User: The target is ribonuclease P/MRP protein subunit POP5 from Cunninghamellaceae.

Target sequence: MVRYKCRWILFELVQDPVLQNDEPVDHNTPIELNEQMIQRSLREVILTTFGDYGAGLLRGSHVKWYNPETGAGILRTPRDHDDMLLSALFFVKQIESIPCSFRFLQVSGTLVFIQKAAIERDRSLYLREQARLEQLGRYPHCNSPHKNV

Starting minibinder: MRFRWRRVEAEIPTPGVSPAAVARLEQRLDALGDRLIHAYRRNLEPPRRALATAAIVFLESSSMSRRERRRFVRGVRRAVRALEREARRLARQ

A model of the two together, with the target as the first chain:
Amino acid sequence: MVRYKCRWILFELVQDPVLQNDEPVDHNTPIELNEQMIQRSLREVILTTFGDYGAGLLRGSHVKWYNPETGAGILRTPRDHDDMLLSALFFVKQIESIPCSFRFLQVSGTLVFIQKAAIERDRSLYLREQARLEQLGRYPHCNSPHKNV
Amino acid sequence: MRFRWRRVEAEIPTPGVSPAAVARLEQRLDALGDRLIHAYRRNLEPPRRALATAAIVFLESSSMSRRERRRFVRGVRRAVRALEREARRLARQ
Repeated sequence: MVRYKCRWILFELVQDPVLQNDEPVDHNTPIELNEQMIQRSLREVILTTFGDYGAGLLRGSHVKWYNPETGAGILRTPRDHDDMLLSALFFVKQIESIPCSFRFLQVSGTLVFIQKAAIERDRSLYLREQARLEQLGRYPHCNSPHKNV
Repeated sequence: MRFRWRRVEAEIPTPGVSPAAVARLEQRLDALGDRLIHAYRRNLEPPRRALATAAIVFLESSSMSRRERRRFVRGVRRAVRALEREARRLARQ
């Protein structure tokens, strides 16, 4: 049993984190990435940042899941070196020529808590998008019937 | 070394560190400050403890004694905290 040897990290990939223009936080635009591409970039940034020594310390770091619809992902890393991985990922400006950045949402010792956090994020994004669409639908000054719901 | 970035001034003891390695550390801290401004403006939460760790690992091959390394680590951590404060201030503009 190895319950004390890893960390689970919920992250988001954002292609253009343009915020604070008095608009709602932009929903994630689908990014044409998959788990394998992110995993390859993970290995590359570890090697580039820390060399073979760091690659050994971070062995077992793995993208376990990624949802291209929402940009959310889960990765696993050795517990004692999660700071090294997070610092390397903070400087990433692109993955396989797709400009994007990591947003770290939550870190936990248990996968269940991370899975719950991912579900809650998806629910919040859905509710925010629904509220945005309702706001746009209420903008017409003319007598349009509002029968979308 | 005496590190300067925007309004930040910090002293980081670097005994036994070559001038080239000191310059690389300074360049890394500069890049960190700029990246922090970018992150705060885009609501990207920085992994705060991790950032000092990365700077320290970058100089892993230095020949510091354990006491010298403690002073160096403390200095880097203070500098990173100062960068965070200044970058957050600048991101509000």

All structures and binding effects here are computed rather than measured, and may be mistaken.

What's the likely effect of the binder swaps Ala50→Pro/Ala54→Gly?

Model: Likely a large loss in binding. In the binder's second helix, Ala50 rests against target Asp83 and Ser87, while Ala54 grazes Ser87. After the swaps, the binder has no reliable placement. Proline and glycine both tend to destabilise helices, so either could be responsible. The starting design remains the current lead.

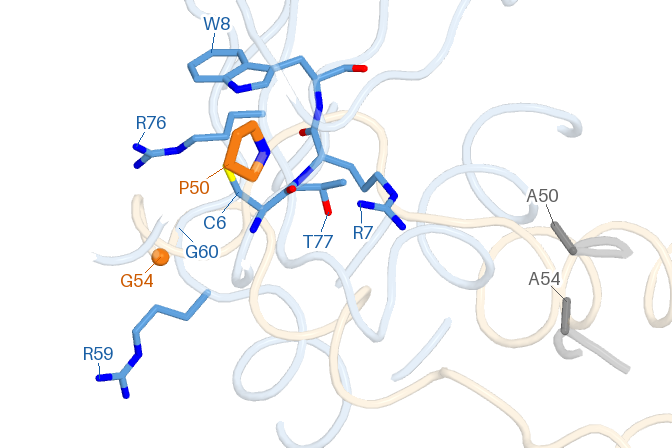
Ala50→Pro/Ala54→Gly overlaid on the earlier pose, with old side chains gray, new ones orange, and target residues including Trp8 and Arg76 blue. Only one of the repeated predictions is pictured each time, with dashes for its possible hydrogen bonds; a bond that most other predictions lack is treated as absent in the text.

User: State whether Pro46→His is favourable or unfavourable for binding.

Model: Unfavourable, as predicted. Pro46, in the binder loop between the first two helices, lies against target Phe90. Histidine keeps that contact, but neighbouring Pro47 loses target Phe104. The rigid proline may hold the loop in a shape that seats its neighbour.

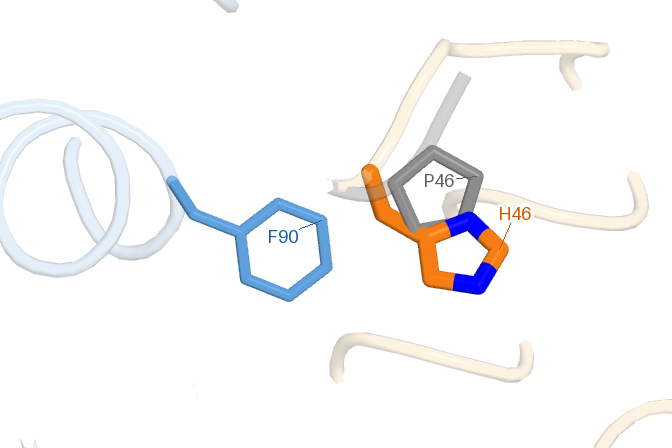
Pro46→His beside target Phe90.

User: What verdict would you give Leu36→Met/Ala50→Pro for binding the target?

Model: Unfavourable; predicted binding goes down sharply. In the current lead, first-helix Leu36 meets target Phe90, and Ala50 meets target Asp83 and Ser87. The variant yields no trustworthy complex. Proline is again a suspect, but this trial cannot separate the swaps.

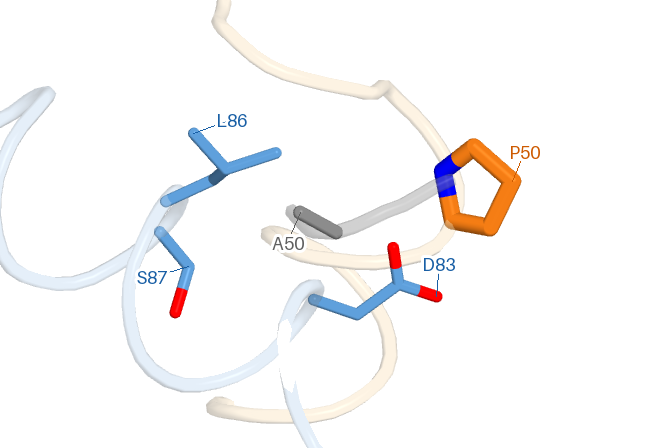
Ala50→Pro overlaid on the earlier pose, with target Asp83, Leu86 and Ser87.

User: What's the likely effect of Leu36→Met alone?

Model: Likely a large loss in binding. Leucine sits firmly against target Phe90, whereas methionine only brushes it, and binder Arg49 loses its salt bridge to target Asp83. Both side chains are hydrophobic, so leucine's branched shape seems to matter. This swap could also have contributed to the previous loss.

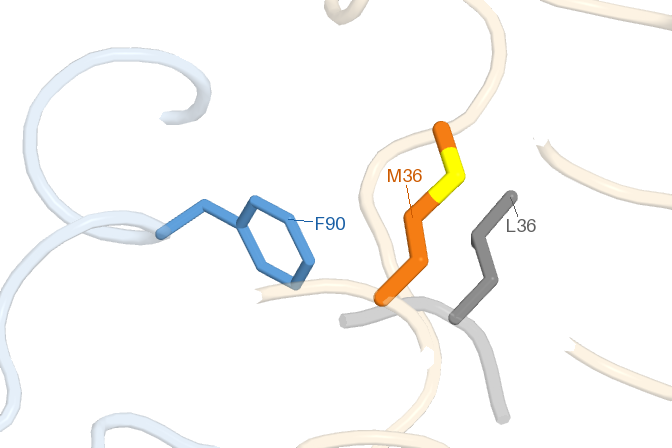
Leu36→Met beside target Phe90.

User: Is Leu51→Gln favourable or unfavourable for binding?

Model: Strongly unfavourable in the prediction. Leu51 reaches target Phe90 from the binder's second helix, and with glutamine no dependable binding arrangement emerges. A polar amide probably suits the hydrophobic cluster around that ring poorly.

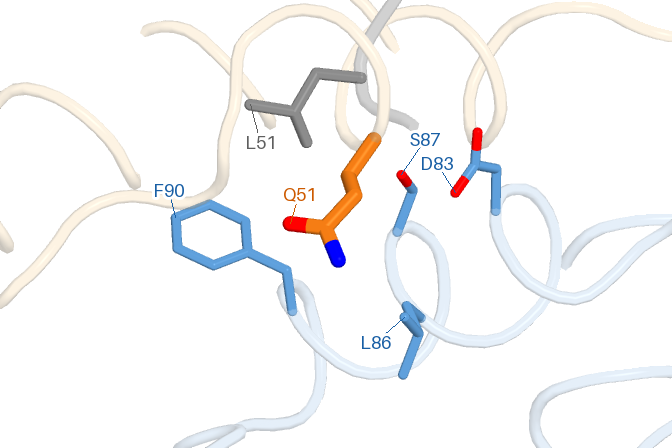
Leu51→Gln with target Leu86, Ser87 and Phe90.

User: What verdict would you give Arg35→Asn?

Model: Unfavourable; modelled binding falls steeply. From the binder's first helix, Arg35 lies along target Phe90 and Phe91 and hydrogen-bonds to Ser101 and the backbone of Phe90 and Val92. The asparagine variant cannot be placed with confidence. Its side chain is probably too short to supply arginine's combination of nonpolar contact and distant hydrogen bonds.

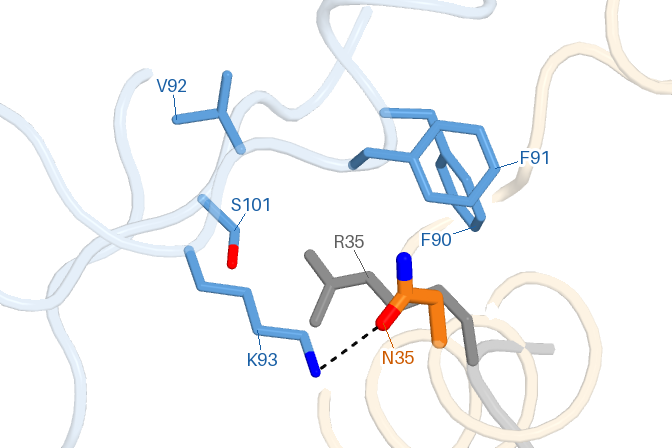
Arg35→Asn with target Phe90, Phe91, Val92 and Ser101.

User: What's the likely effect of Arg42→Pro/Asn43→Thr?

Model: Likely a large loss in binding. Arg42, ending the binder's first helix, touches target Pro17, and both it and loop residue Asn43 make backbone hydrogen bonds to target Arg103. The variant's position on the target is uncertain. Proline may distort the helix's exit, though threonine could share the blame.

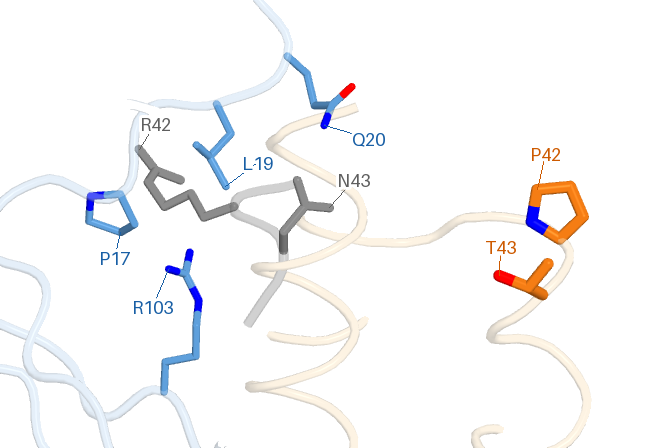
Arg42→Pro/Asn43→Thr overlaid on the earlier pose, with target Pro17 and Arg103.

User: State whether Arg42→Met/Ala54→Gly is favourable or unfavourable for binding.

Model: Favourable, with a large predicted gain, and this becomes the current lead. Binder Met42 keeps the contact with target Pro17 and adds Asp16, giving up the backbone hydrogen bond to Arg103. Gly54 skims target Phe50 as well as Ser87, and binder Arg49 loses its salt bridge to target Asp83.

Methionine may fit the target loop better, or glycine may let the second helix settle closer, but neither swap is isolated. Glycine's acceptance here does point toward proline as the trouble in the first trial.

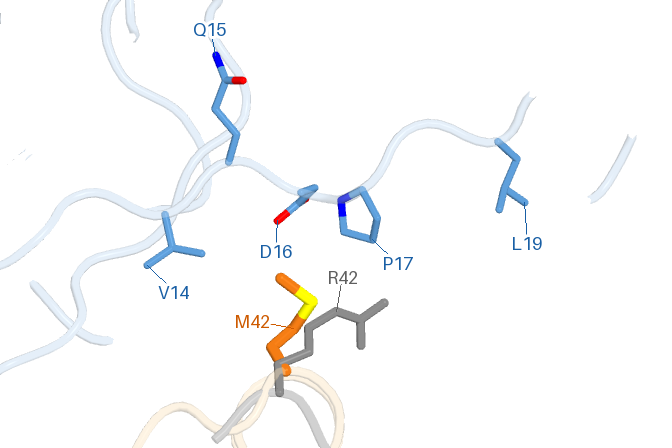
Arg42→Met with target Val14, Asp16 and Pro17.

User: What verdict would you give Ala50→Pro alone on this new lead?

Model: Unfavourable; predicted binding drops a long way. Binder Ala50 now nestles against target Asp83 and Leu86, and proline alone is enough to leave no convincing complex. Lacking a backbone amide hydrogen and carrying a bulkier ring, it may disturb the helix or crowd the target.

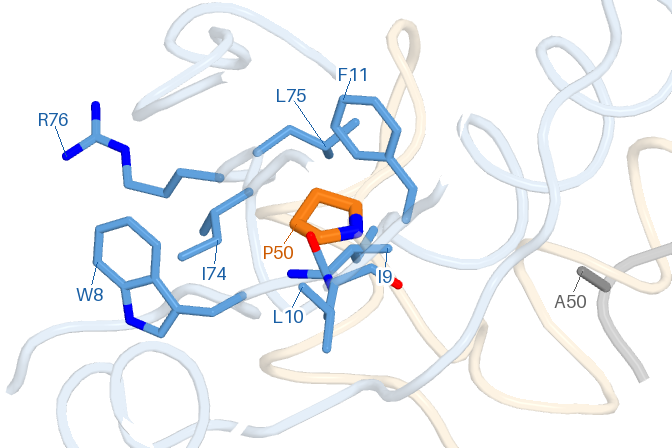
Ala50→Pro overlaid on the earlier pose, with target Trp8, Leu10 and Arg76.

User: What's the likely effect of Val57→Leu?

Model: Likely no real change. On the binder's second helix, Val57 contacts target Phe50, Tyr53 and Met84. Leucine keeps Phe50 and Met84 but loses Tyr53, while binder His38 gains a hydrogen bond to target Asp16. This hydrophobic patch seems to accept either side chain, and the current lead keeps valine.

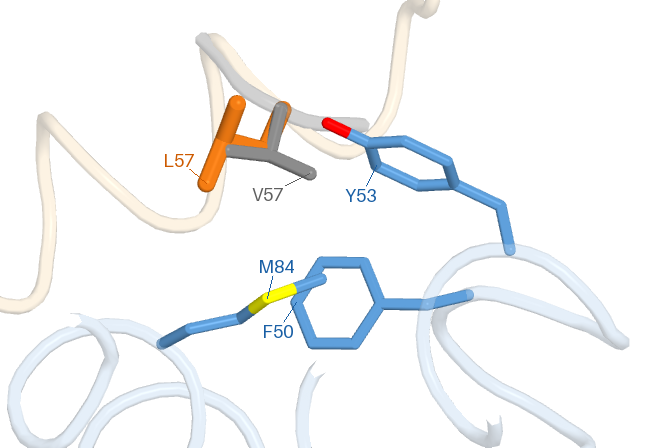
Val57→Leu with target Phe50, Tyr53 and Met84.

User: Is Glu60→Asp favourable or unfavourable for binding?

Model: Favourable in the prediction, so Asp60 joins Met42 and Gly54 in the current lead. Glu60, in the loop after the binder's second helix, only grazes target Tyr53, and aspartate makes no lasting target contact. Elsewhere, binder Arg49 regains its salt bridge to target Asp83, and binder Phe58 meets target Thr49. Shortening the side chain while keeping its charge may help indirectly, but the local contacts do not explain the gain.

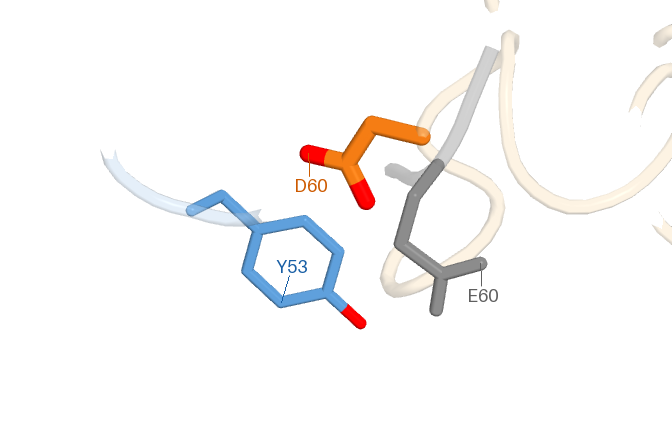
Glu60→Asp near target Tyr53.

User: What verdict would you give Leu36→Asp/Leu44→Phe?

Model: Unfavourable; computed binding goes down sharply. Binder Leu36 covers part of target Phe90, and loop residue Leu44 leans on target Arg103. With both replaced, no reliable placement remains. Burying a negative charge against Phe90 is plausibly costly, though the bulkier Phe44 may also interfere.

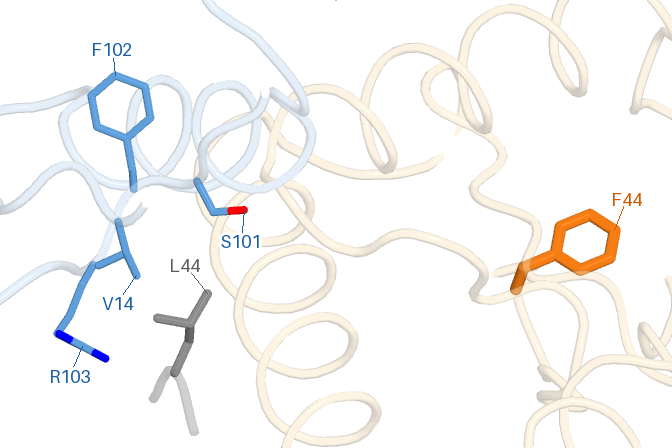
Leu44→Phe overlaid on the earlier pose, with target Val14, Phe102 and Arg103.

User: What's the likely effect of Leu32→Ile?

Model: Likely a loss in binding. Leu32, in the binder's first helix, spans target Phe90 and Phe91, while isoleucine reaches only Phe91. Binder Arg28 and Phe58 lose target Phe91 and Thr49 respectively, although binder Leu51 picks up target Ser87. Branching closer to the backbone seems to spoil the fit across both rings.

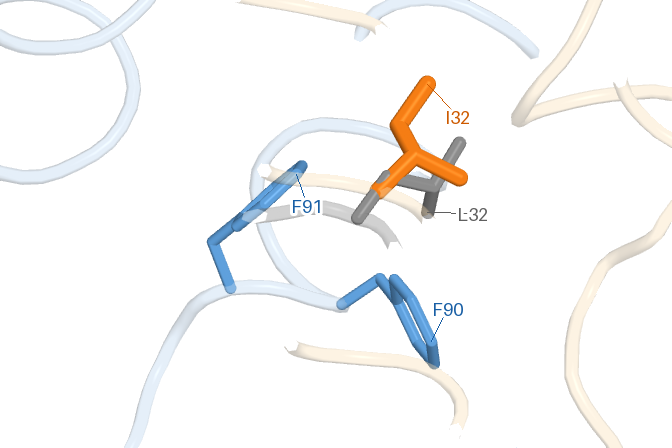
Leu32→Ile with target Phe90 and Phe91.

User: State whether Arg28→Val/Arg49→Asn is favourable or unfavourable for binding.

Model: Predicted to be strongly unfavourable. Binder Arg28, in the first helix, lies against target Phe91, which valine scarcely reaches. In the second helix, Asn49 gives up the salt bridge to target Asp83 and finds no steady partner. Binder Leu51 gains target Ser87, while Phe58 loses target Thr49. Lost reach, lost charge or both could account for the drop.

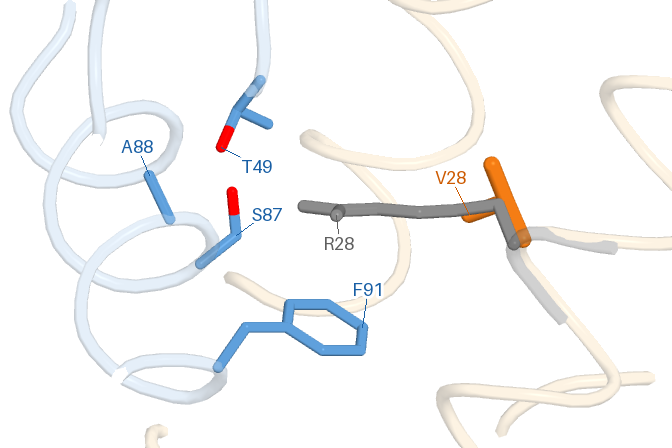
Arg28→Val with target Thr49, Ala88 and Phe91.

User: What verdict would you give Asn43→Ser?

Model: Neutral; predicted binding is about flat, and the current lead keeps asparagine. Either residue in this binder loop only brushes target Arg103. Binder Val57 gains target Tyr53, while the Arg49 salt bridge and Phe58's contact with target Thr49 disappear. Those last interactions therefore look dispensable here, a reason not to credit them with the gain from Asp60.

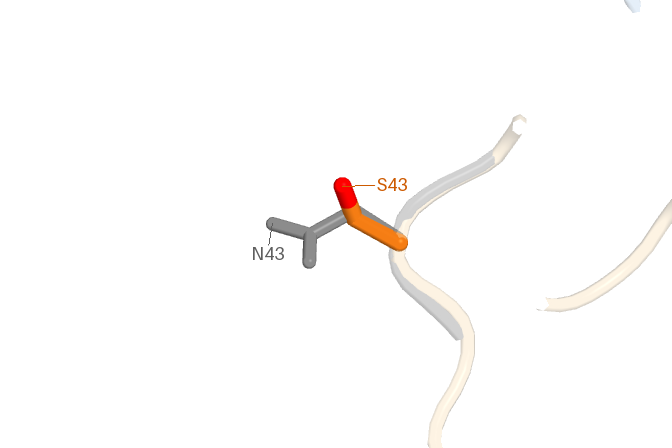
Asn43→Ser, with no target residue near enough to be drawn.

User: What's the likely effect of Arg28→Pro?

Model: Likely a large loss in binding. Arginine's close contact with target Phe91 fades to a glancing one. Binder Phe58 again loses target Thr49 as Leu51 gains target Ser87. Like valine, proline lacks a long chain to lay across the ring, and it may also bend the first helix.

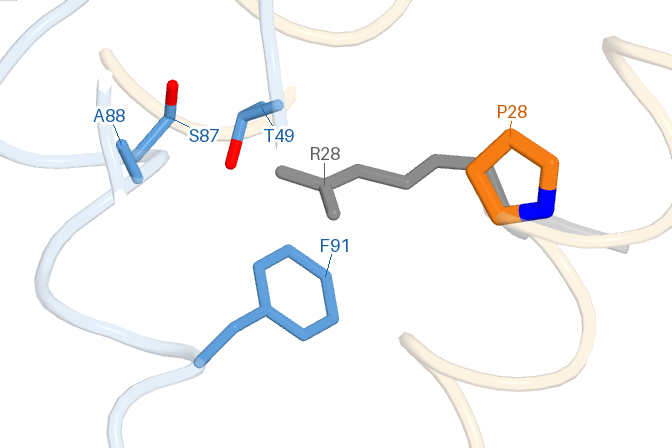
Arg28→Pro with target Thr49, Ser87 and Phe91.

User: Is Ala50→His favourable or unfavourable for binding?

Model: Strongly unfavourable, as modelled. Alanine's methyl group fits against target Asp83 and Leu86, whereas the histidine variant has no credible bound position. Together with the proline results, this suggests a tight space that needs a small, helix-friendly residue.

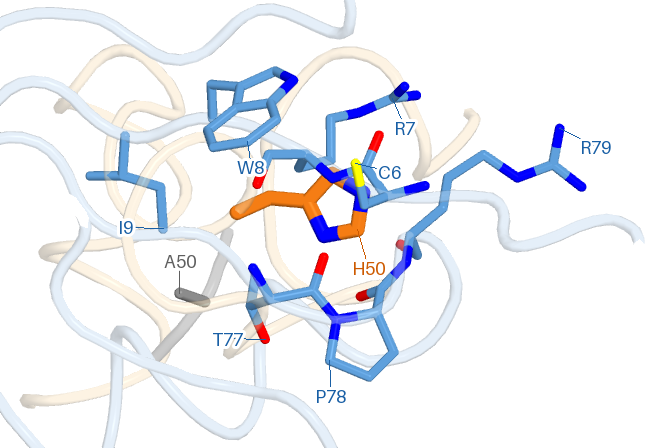
Ala50→His overlaid on the earlier pose, with target Arg7, Trp8 and Pro78.

User: What verdict would you give Arg28→Met/Leu36→Tyr?

Model: Unfavourable; expected binding falls substantially. Binder Met28 only skims target Thr48 and Phe91, loosening arginine's contact with the ring, while Tyr36 still meets target Phe90. Binder Arg24 gains a hydrogen bond to the backbone of target Thr48, but binder Met42, Pro47 and Arg49 lose their respective interactions with target Asp16, Phe104 and Asp83. The larger tyrosine may shift the interface, though its effect cannot be separated from methionine's.

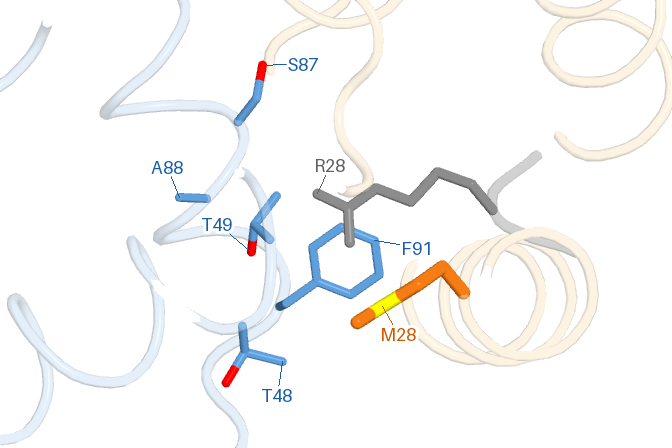
Arg28→Met with target Thr48, Thr49 and Phe91.

User: Which design comes out best overall?

Model: The current lead, carrying Arg42→Met/Ala54→Gly/Glu60→Asp. It is predicted to bind far better than the start, and its interface is modelled with confidence.

Final sequence: MRFRWRRVEAEIPTPGVSPAAVARLEQRLDALGDRLIHAYRMNLEPPRRALATGAIVFLDSSSMSRRERRRFVRGVRRAVRALEREARRLARQ

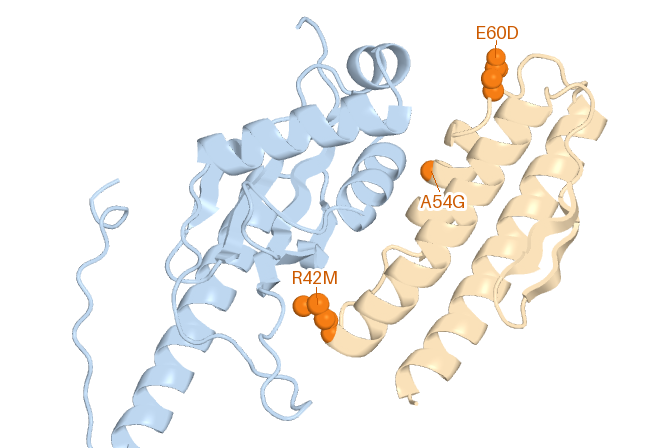
The whole final complex, with the target pale blue, the binder pale orange, and the changes Arg42→Met/Ala54→Gly/Glu60→Asp as orange spheres.

User: What does this target want from a binder?

Model: The predictions favour a closely fitted hydrophobic cradle around target Phe90, built from binder Leu32, Leu36, Ala39, Pro46, Pro47 and Leu51. They also favour long arginines at binder positions 28 and 35. Both lie against target Phe91, and Arg35 adds hydrogen bonds to the target's backbone and Ser101.

Around that core, they favour a small alanine at binder position 50, facing target Asp83 and Leu86, and either valine or leucine at 57, facing target Phe50 and Met84. Binder Met42, against target Val14, Asp16 and Pro17, is favoured together with Gly54, and Asp60 helps without a steady contact of its own. Binder position 43 accepts asparagine or serine, and the Arg49 salt bridge appears optional.

The swaps to avoid are proline at binder positions 28 or 50, bulk at 50, histidine in place of Pro46, shorter residues at 28 or 35, and polar replacements for the leucines around target Phe90. Even isoleucine at 32 or methionine at 36 lowers predicted binding, so this core appears to need a particular shape as well as hydrophobic chemistry.